# Substitutions in a minibinder against a Morella rubra TF-B3 protein

The target was a TF-B3 domain-containing protein from Morella rubra, possibly a single domain of it.

Target sequence: MAAIACPMCGLETVEFREAFKKRLSREDIQGSHGVYIPLNDVAKLSERRLANENEVNLLFYDVQNNPWEMRLHQSPQGKHFLTGGWRQFVRVKNLITEGGTVTFYALRCPGCMENTGYTIGVLKLLGKPIIV

Starting binder sequence: NNSKSNPRAIRFLRAFLRFVAKELLKERGVSLEELAEILKAIVEEIVEESRREGRPGSRILSEDGMRVAREVMEEMRRQ

Predicted starting complex, target first:
């Protein structure tokens, strides 16, 4: 469940496109608020704006095609954070070094051009993250 | 069936490796020889994490992952 099957045509093939890169701060890794997402990048994670609610649930996949449920929410100060599964993602992927970069990918159905999901990519080739 | 890679995971891997190959060739100027080594290392990492985690829908056997890497390399050589 790859990326999900396209809801419009059922095609299970996807194309990756970089949505944005995020350099992780100490607070993003160790803090209690999740990972901070700059305003310009929020739109790239949700074609649906945050509505009356201060949050929206998002399903991400890692590069192994595992699903990770996260929550994009707006704090009282107007900043946006990914929470929910982020803490576990940090732990499972062993993200312990500030200054590291993760890449957020949008997944698109090549047949009907629909956004079919998102991926967070962190690769540690020979102990070093691969920034792609 | 424990003896097969999950077909969706294989399609995902192929799409991902294709993307990575194009970015490395375009953005970093790596040689095709270097690219082959990098794709192989990425597959090794993904296969090992797939094996360790054991999650449904993400199983990738080493021979299948390496075949995908070779197929992607053939594509890149033709471009």
């Amino acid at each position: 469940m790859a990326a999900i099957a396209c809801p419009m045509c059922g095609l299970e093939t996807v194309e990756f496109r970089e949505a944005f890169k995020k350099r992780l701060s100490r607070e993003d890794i160790q803090g209690s608020h999740g990972v901070y997402i700059p305003l310009n990048d929020v739109a790239k994670l949700s074609e649906r704006r945050l509505a009356n609610e201060n949050e929206v649930n998002l399903l991400f996949y890692d590069v192994q095609n595992n699903p990770w449920e996260m929550r994009l929410h707006q704090s009282p100060q107007g900043k946006h954070f990914l929470t929910g599964g982020w803490r576990q993602f940090v732990r499972v992927k062993n993200l312990i070094t500030e200054g590291g970069t993760v890449t957020f990918y949008a997944l698109r159905c090549p047949g009907c051009m629909e956004n079919t999901g998102y991926t967070i990519g962190v690769l540690k080739l020979l102990g070093k993250p691969i920034i792609v | 069936n424990n003896s097969k890679s999950n077909p969706r995971a294989i399609r995902f891997l192929r799409a991902f490796l294709r993307f990575v190959a194009k970015e490395l060739l375009k953005e970093r100027g790596v040689s095709l020889e270097e690219l082959a080594e990098i794709l192989k290392a990425i597959v090794e990492e993904i296969v090992e994490e797939s094996r360790r985690e054991g999650r449904p829908g993400s199983r990738i056997l080493s021979e299948d992952g390496m075949r995908v890497a070779r197929e992607v390399m053939e594509e890149m050589r033709r471009q």

All structures, and every verdict on whether a change strengthened, weakened or preserved binding, were computed rather than measured.

Step 1. F12K/E45Y was predicted to make the starting design bind worse. In the parent, binder F12 lay against target F16, V63 and N65, while binder E45 only grazed target K124. The variant could not be placed on the target with confidence. Putting a charged lysine against a largely hydrophobic patch was a plausible cause, although the tyrosine may have contributed.

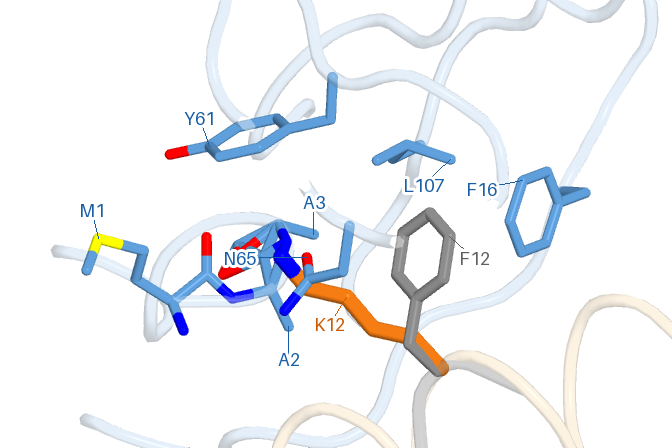
F12K overlaid on the parent's pose near target F16, Y61, N65 and L107, with the old side chain gray, the new one orange and target residues blue. In every panel, a dashed line is a polar contact in that particular model; the text follows the consensus of the predictions, so the two can differ.

Step 2. The computed effect of G57Y on binding was roughly neutral. The binder's loop glycine had no stable partner, whereas the tyrosine rested on target N66 and P67, and binder F12 picked up target Y61. The extra contact brought no evident benefit, and the starting design remained the parent.

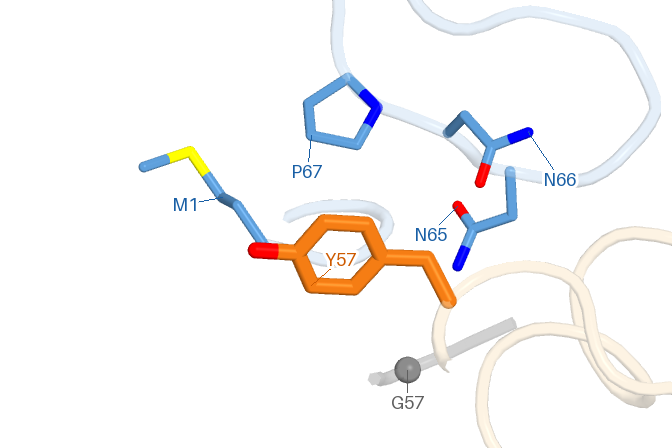
G57Y beside target N65, N66 and P67.

Step 3. With A15S, the parent was outperformed in predicted binding. The alanine, in the binder's first helix, had touched only target F16. Serine kept that contact, packed against target V14 and hydrogen-bonded to its backbone, while binder R8 gained target A3 and binder F12 gained target V14. A hydroxyl apparently could satisfy the main chain here without crowding the helix. This design became the parent.

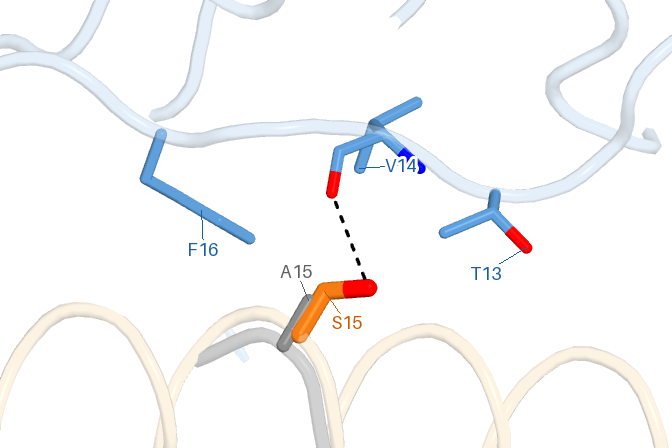
A15S with target T13, V14 and F16.

Step 4. N2S/S15N made the modelled binding far worse. Binder position 2 had no lasting contact either way. At binder position 15, asparagine lost the hydrogen bond and packing with target V14 and merely brushed target F16, and binder F12 also came away from V14. The longer amide probably did not fit where serine had, so polarity alone seemed insufficient.

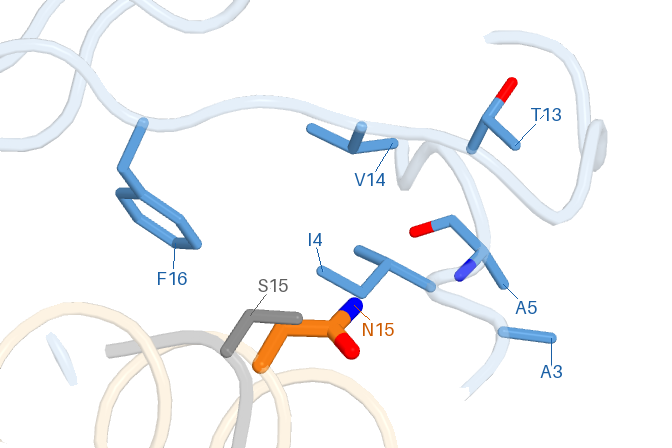
S15N near target T13, V14 and F16.

Step 5. The predicted effect of E45R/E49Q was strongly negative. In the parent's second helix, E45 had rested on target L123, and E49 had packed against and hydrogen-bonded to target Q64. No reliable pose emerged for the variant. Removing two negative charges and adding a positive one may have been unfavorable near target K93 and K124.

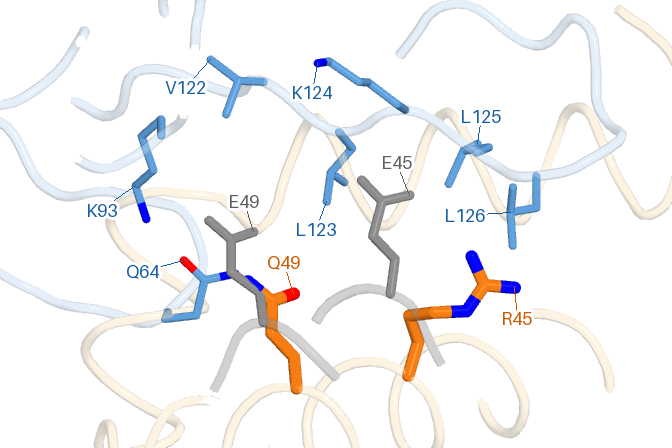
E45R/E49Q overlaid on the parent's pose, with target Q64, K93, L123 and K124.

Step 6. Against A9L/L24M, the parent was expected to remain the better binder. Binder L9 packed against target Q64, which alanine had only skimmed, and binder M24 reached target P129 where leucine had no steady partner. However, binder R11 lost its packing with target E12, as did binder S15 with target V14. The new contacts may have come at the price of shifting the first helix.

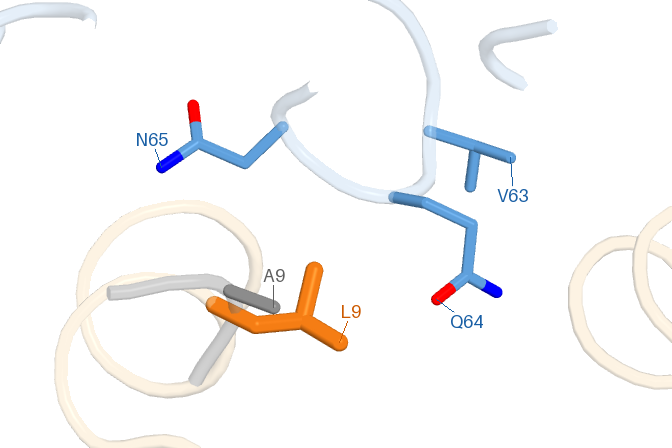
A9L beside target V63, Q64 and N65.

Step 7. F19I was predicted to make the design bind far worse. Binder F19 had spanned target F16, R17 and Y105. Isoleucine kept the two aromatic neighbors but lost R17, and binder E23 now lay close to the like-charged target E18. This single substitution suggested that a flat ring covered these strand residues in a way that a shorter, branched side chain could not.

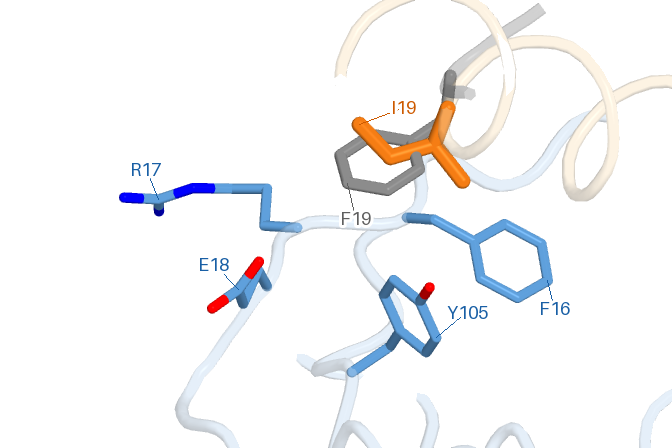
F19I with target F16, R17, E18 and Y105.

Step 8. F12P/F16M had a strongly negative effect on computed binding. Binder F12 had contacted target V14, F16, V63, N65 and L107, and binder F16 had contacted target F16, V63, Y105 and L123. The variant had no dependable placement. Both rings were gone from the hydrophobic center, and proline tends to disrupt a helix, but these possible causes could not be separated.

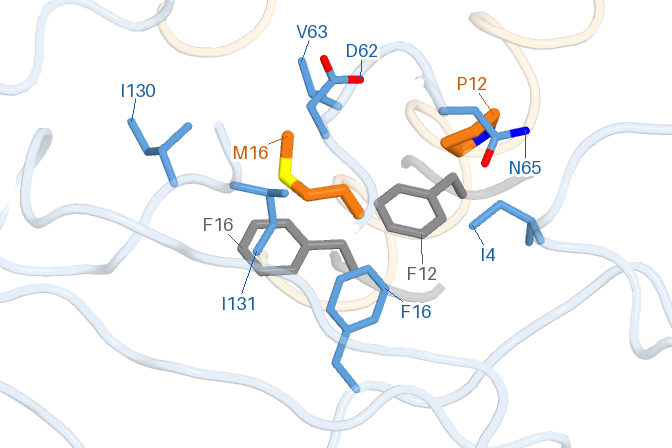
F12P/F16M with target F16, D62, V63 and N65.

Step 9. I46V left the parent as the better predicted binder. Isoleucine in the binder's second helix had packed against target V63, whereas valine contacted the polar target Q64 instead. Binder E53 gained packing with target V92, evidently without making up the difference. Isoleucine's extra carbon probably supplied the reach needed to join the hydrophobic patch.

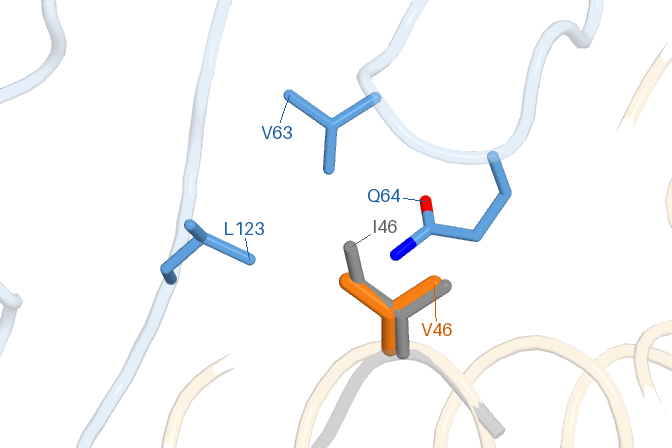
I46V near target V63, Q64 and L123.

Step 10. S15W/F19M made binding far worse in the prediction. It removed both the binder hydroxyl that bonded to the backbone of target V14 and the ring that lay across target F16, R17 and Y105. The resulting pose was too uncertain to interpret. Excess bulk at binder position 15 and loss of the ring at 19 were both plausible causes, in line with steps 4 and 7.

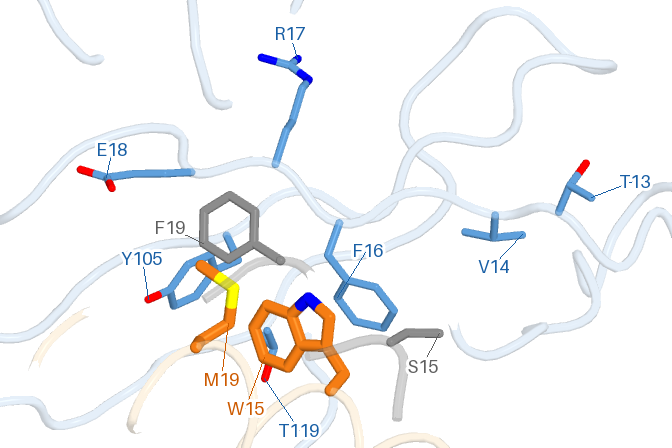
S15W/F19M with target V14, F16, R17 and Y105.

Step 11. The modelled effect of F19I/R28Y was strongly negative. Binder R28 had no persistent contact in the parent, and the variant could not be positioned reliably. Since F19I alone had been very damaging, losing the ring over target F16, R17 and Y105 could account for the result, leaving little to be learned about R28Y.

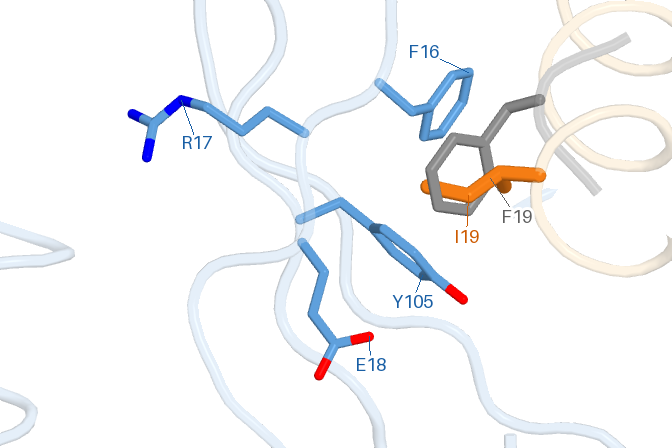
F19I, from F19I/R28Y, with target F16, R17, E18 and Y105.

Step 12. With F19Y/S58G, the parent was surpassed in predicted binding. Binder Y19 kept a ring against target F16 and Y105, though not R17. In the binder's loop, S58 had packed against target Q64 and hydrogen-bonded to target N66; glycine bonded to N66 through its backbone. Nearby, binder R52 gained a hydrogen bond to the backbone of target V92, binder E53 packed against V92, and binder R55 met target W68. Glycine may have let the loop settle differently, but neither substitution was tested alone. Both were carried forward.

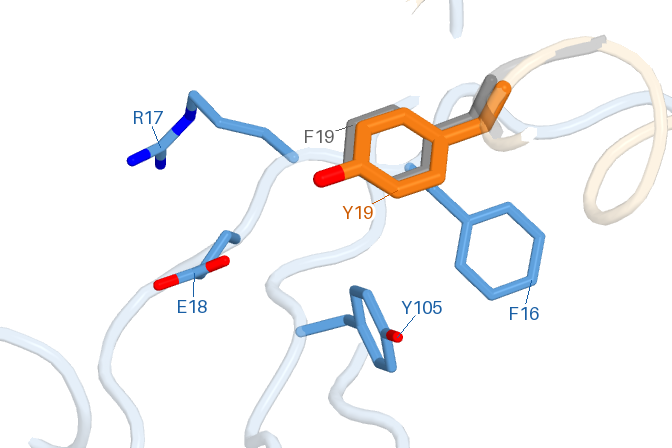
F19Y beside target F16, R17, E18 and Y105.

Step 13. V20Q/G65A was computed to make the design bind better. Binder V20 had no stable contact, but glutamine reached far enough to hydrogen-bond to target Y105 and lie against target L126. Binder F16 also gained L126, and binder Y19 gained packing with target R17 and a hydrogen bond to the backbone of target E18. Binder position 65 made no steady contact before or after. The contacts pointed to the glutamine, although alanine may have stabilized the third helix. This variant became the parent.

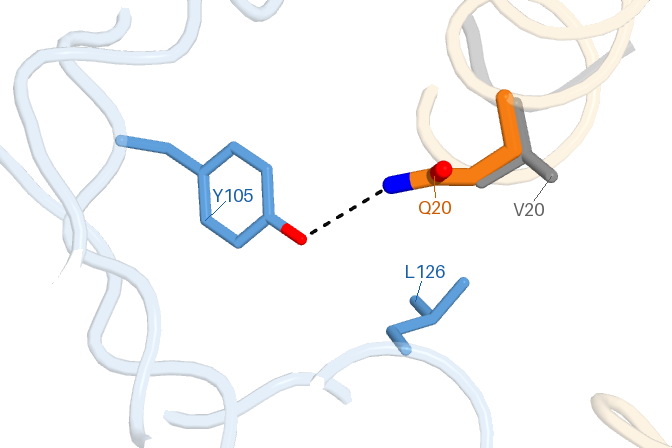
V20Q with target Y105 and L126.

Step 14. The effect of L24W/R52Y on predicted binding was negative. Binder W24 packed against target I130, which leucine had scarcely reached. Binder Y52, however, lost the arginine's hydrogen bond to the backbone of target V92 and only grazed V92 and N94. Binder E53 lost its bond to target Q64 and its packing with target K93, and binder R55 left target W68. Loosening this region probably outweighed any gain from the tryptophan.

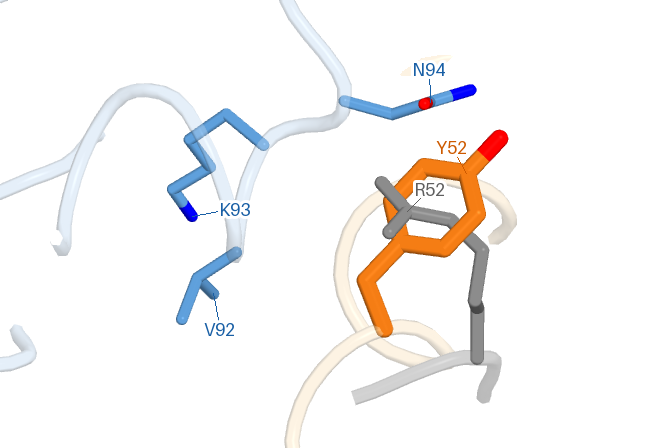
R52Y near target V92, K93 and N94.

Step 15. Compared with A9Y/F12S, the parent was predicted to be by far the better binder. Binder Y9 made fuller contact than alanine, lying against target M1, Q64 and N65 and bonding to the backbone of target V63, and the binder's loop gained hydrogen bonds too. But binder S12 touched only target M1, abandoning the patch around target V14, F16, V63 and L107, and binder E53 and I60 lost contacts with target Q64. The added hydrogen bonds apparently could not replace the phenylalanine's packing.

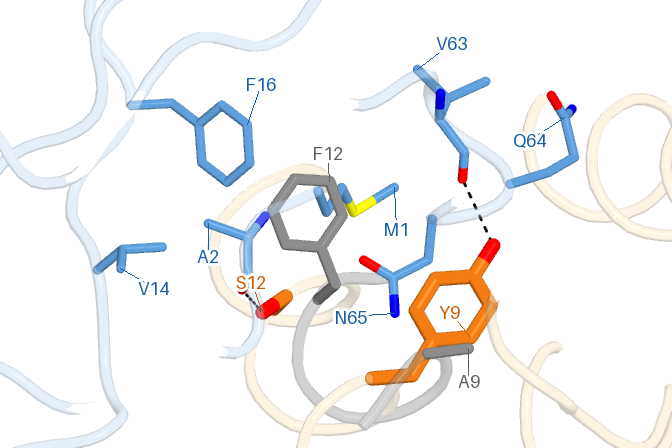
A9Y/F12S with target M1, V14, F16, V63, Q64 and N65.

Step 16. M73V made no appreciable difference to modelled binding. Neither side chain engaged the target from this position in the binder's third helix, which probably explained the tolerance, although binder E53 lost its hydrogen bond to target Q64. The parent was kept.

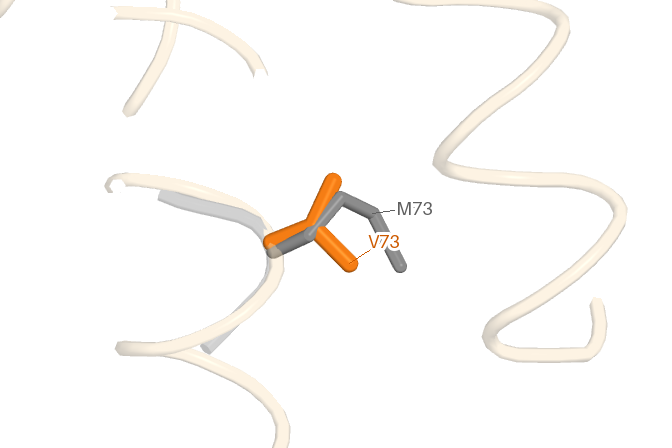
M73V, with no target residue close enough to be drawn.

Step 17. R52Y/R55Y had a negative effect on computed binding. Binder Y52 packed against target V92 but lost the hydrogen bond to its backbone. Binder Y55 kept the arginine's contact with target W68 and added target N66, V92 and a hydrogen bond to K93, which also formed a salt bridge with binder E49. Across the interface, binder F16 lost target L126 and binder Y19 lost target R17. As in step 14, replacing R52 may have been costly, though it was never changed alone.

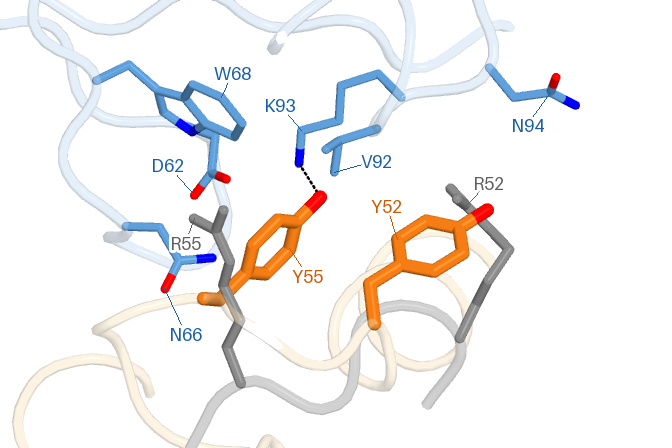
R52Y/R55Y with target N66, W68, V92 and K93.

Step 18. With R11E/E45Q, the parent was roughly matched in predicted binding. Binder position 11 lost its packing and salt bridge with target E12. Binder Q45 still lay against target L123 and K124, bonding to the backbone of target V122 and K124 where glutamate had used K124 and L125. The first helix also lost packing with target R17 and L126. Either these contacts mattered little or the substitutions offset each other, and neither was carried forward.

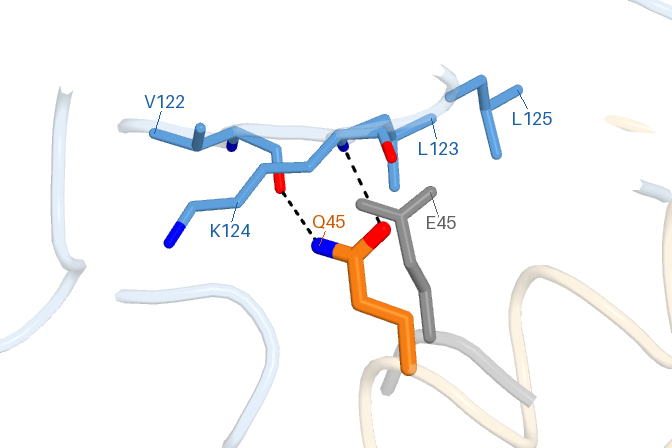
E45Q beside target V122, L123, K124 and L125.

The best design came from step 13 and carried A15S/F19Y/V20Q/S58G/G65A. It was predicted to bind far better than the starting design, with a confidently modelled interface.

Final binder sequence: NNSKSNPRAIRFLRSFLRYQAKELLKERGVSLEELAEILKAIVEEIVEESRREGRPGGRILSEDAMRVAREVMEEMRRQ

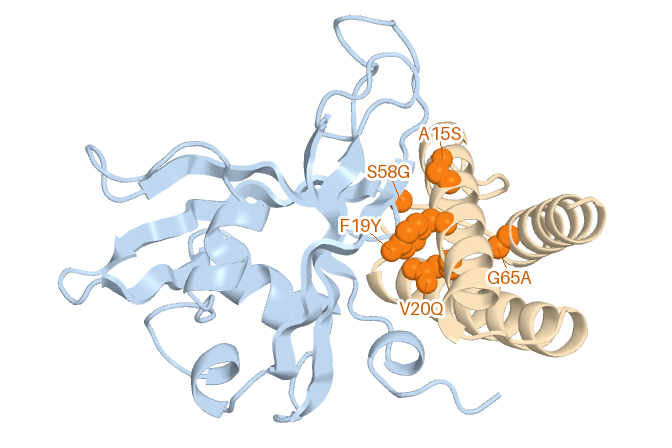
The final complex, with the target pale blue, the binder pale orange and side chains that differ from the start as orange spheres.

The predictions favored a binder whose first helix laid aromatic rings over target F16, V63 and Y105: phenylalanine at binder positions 12 and 16, and tyrosine or phenylalanine at 19, supported by I46 from the second helix. Around that center they favored polar side chains of suitable length, with a small serine at 15 for the backbone of target V14 and, on evidence from paired substitutions, glutamine at 20 for target Y105 and arginine at 52 for the backbone of target V92. Glycine at binder position 58 appeared to suit target N66, and either glutamate or glutamine at 45 could bond to the backbone around target K124.

The predictions disfavored designs that lost the ring at binder position 12 or 19, enlarged 15, shortened 46, put tyrosine at 52 or made the 45/49 pair positive. Bulky additions at the rim brought new contacts without a predicted gain, and did not rescue a design that had given up its central packing.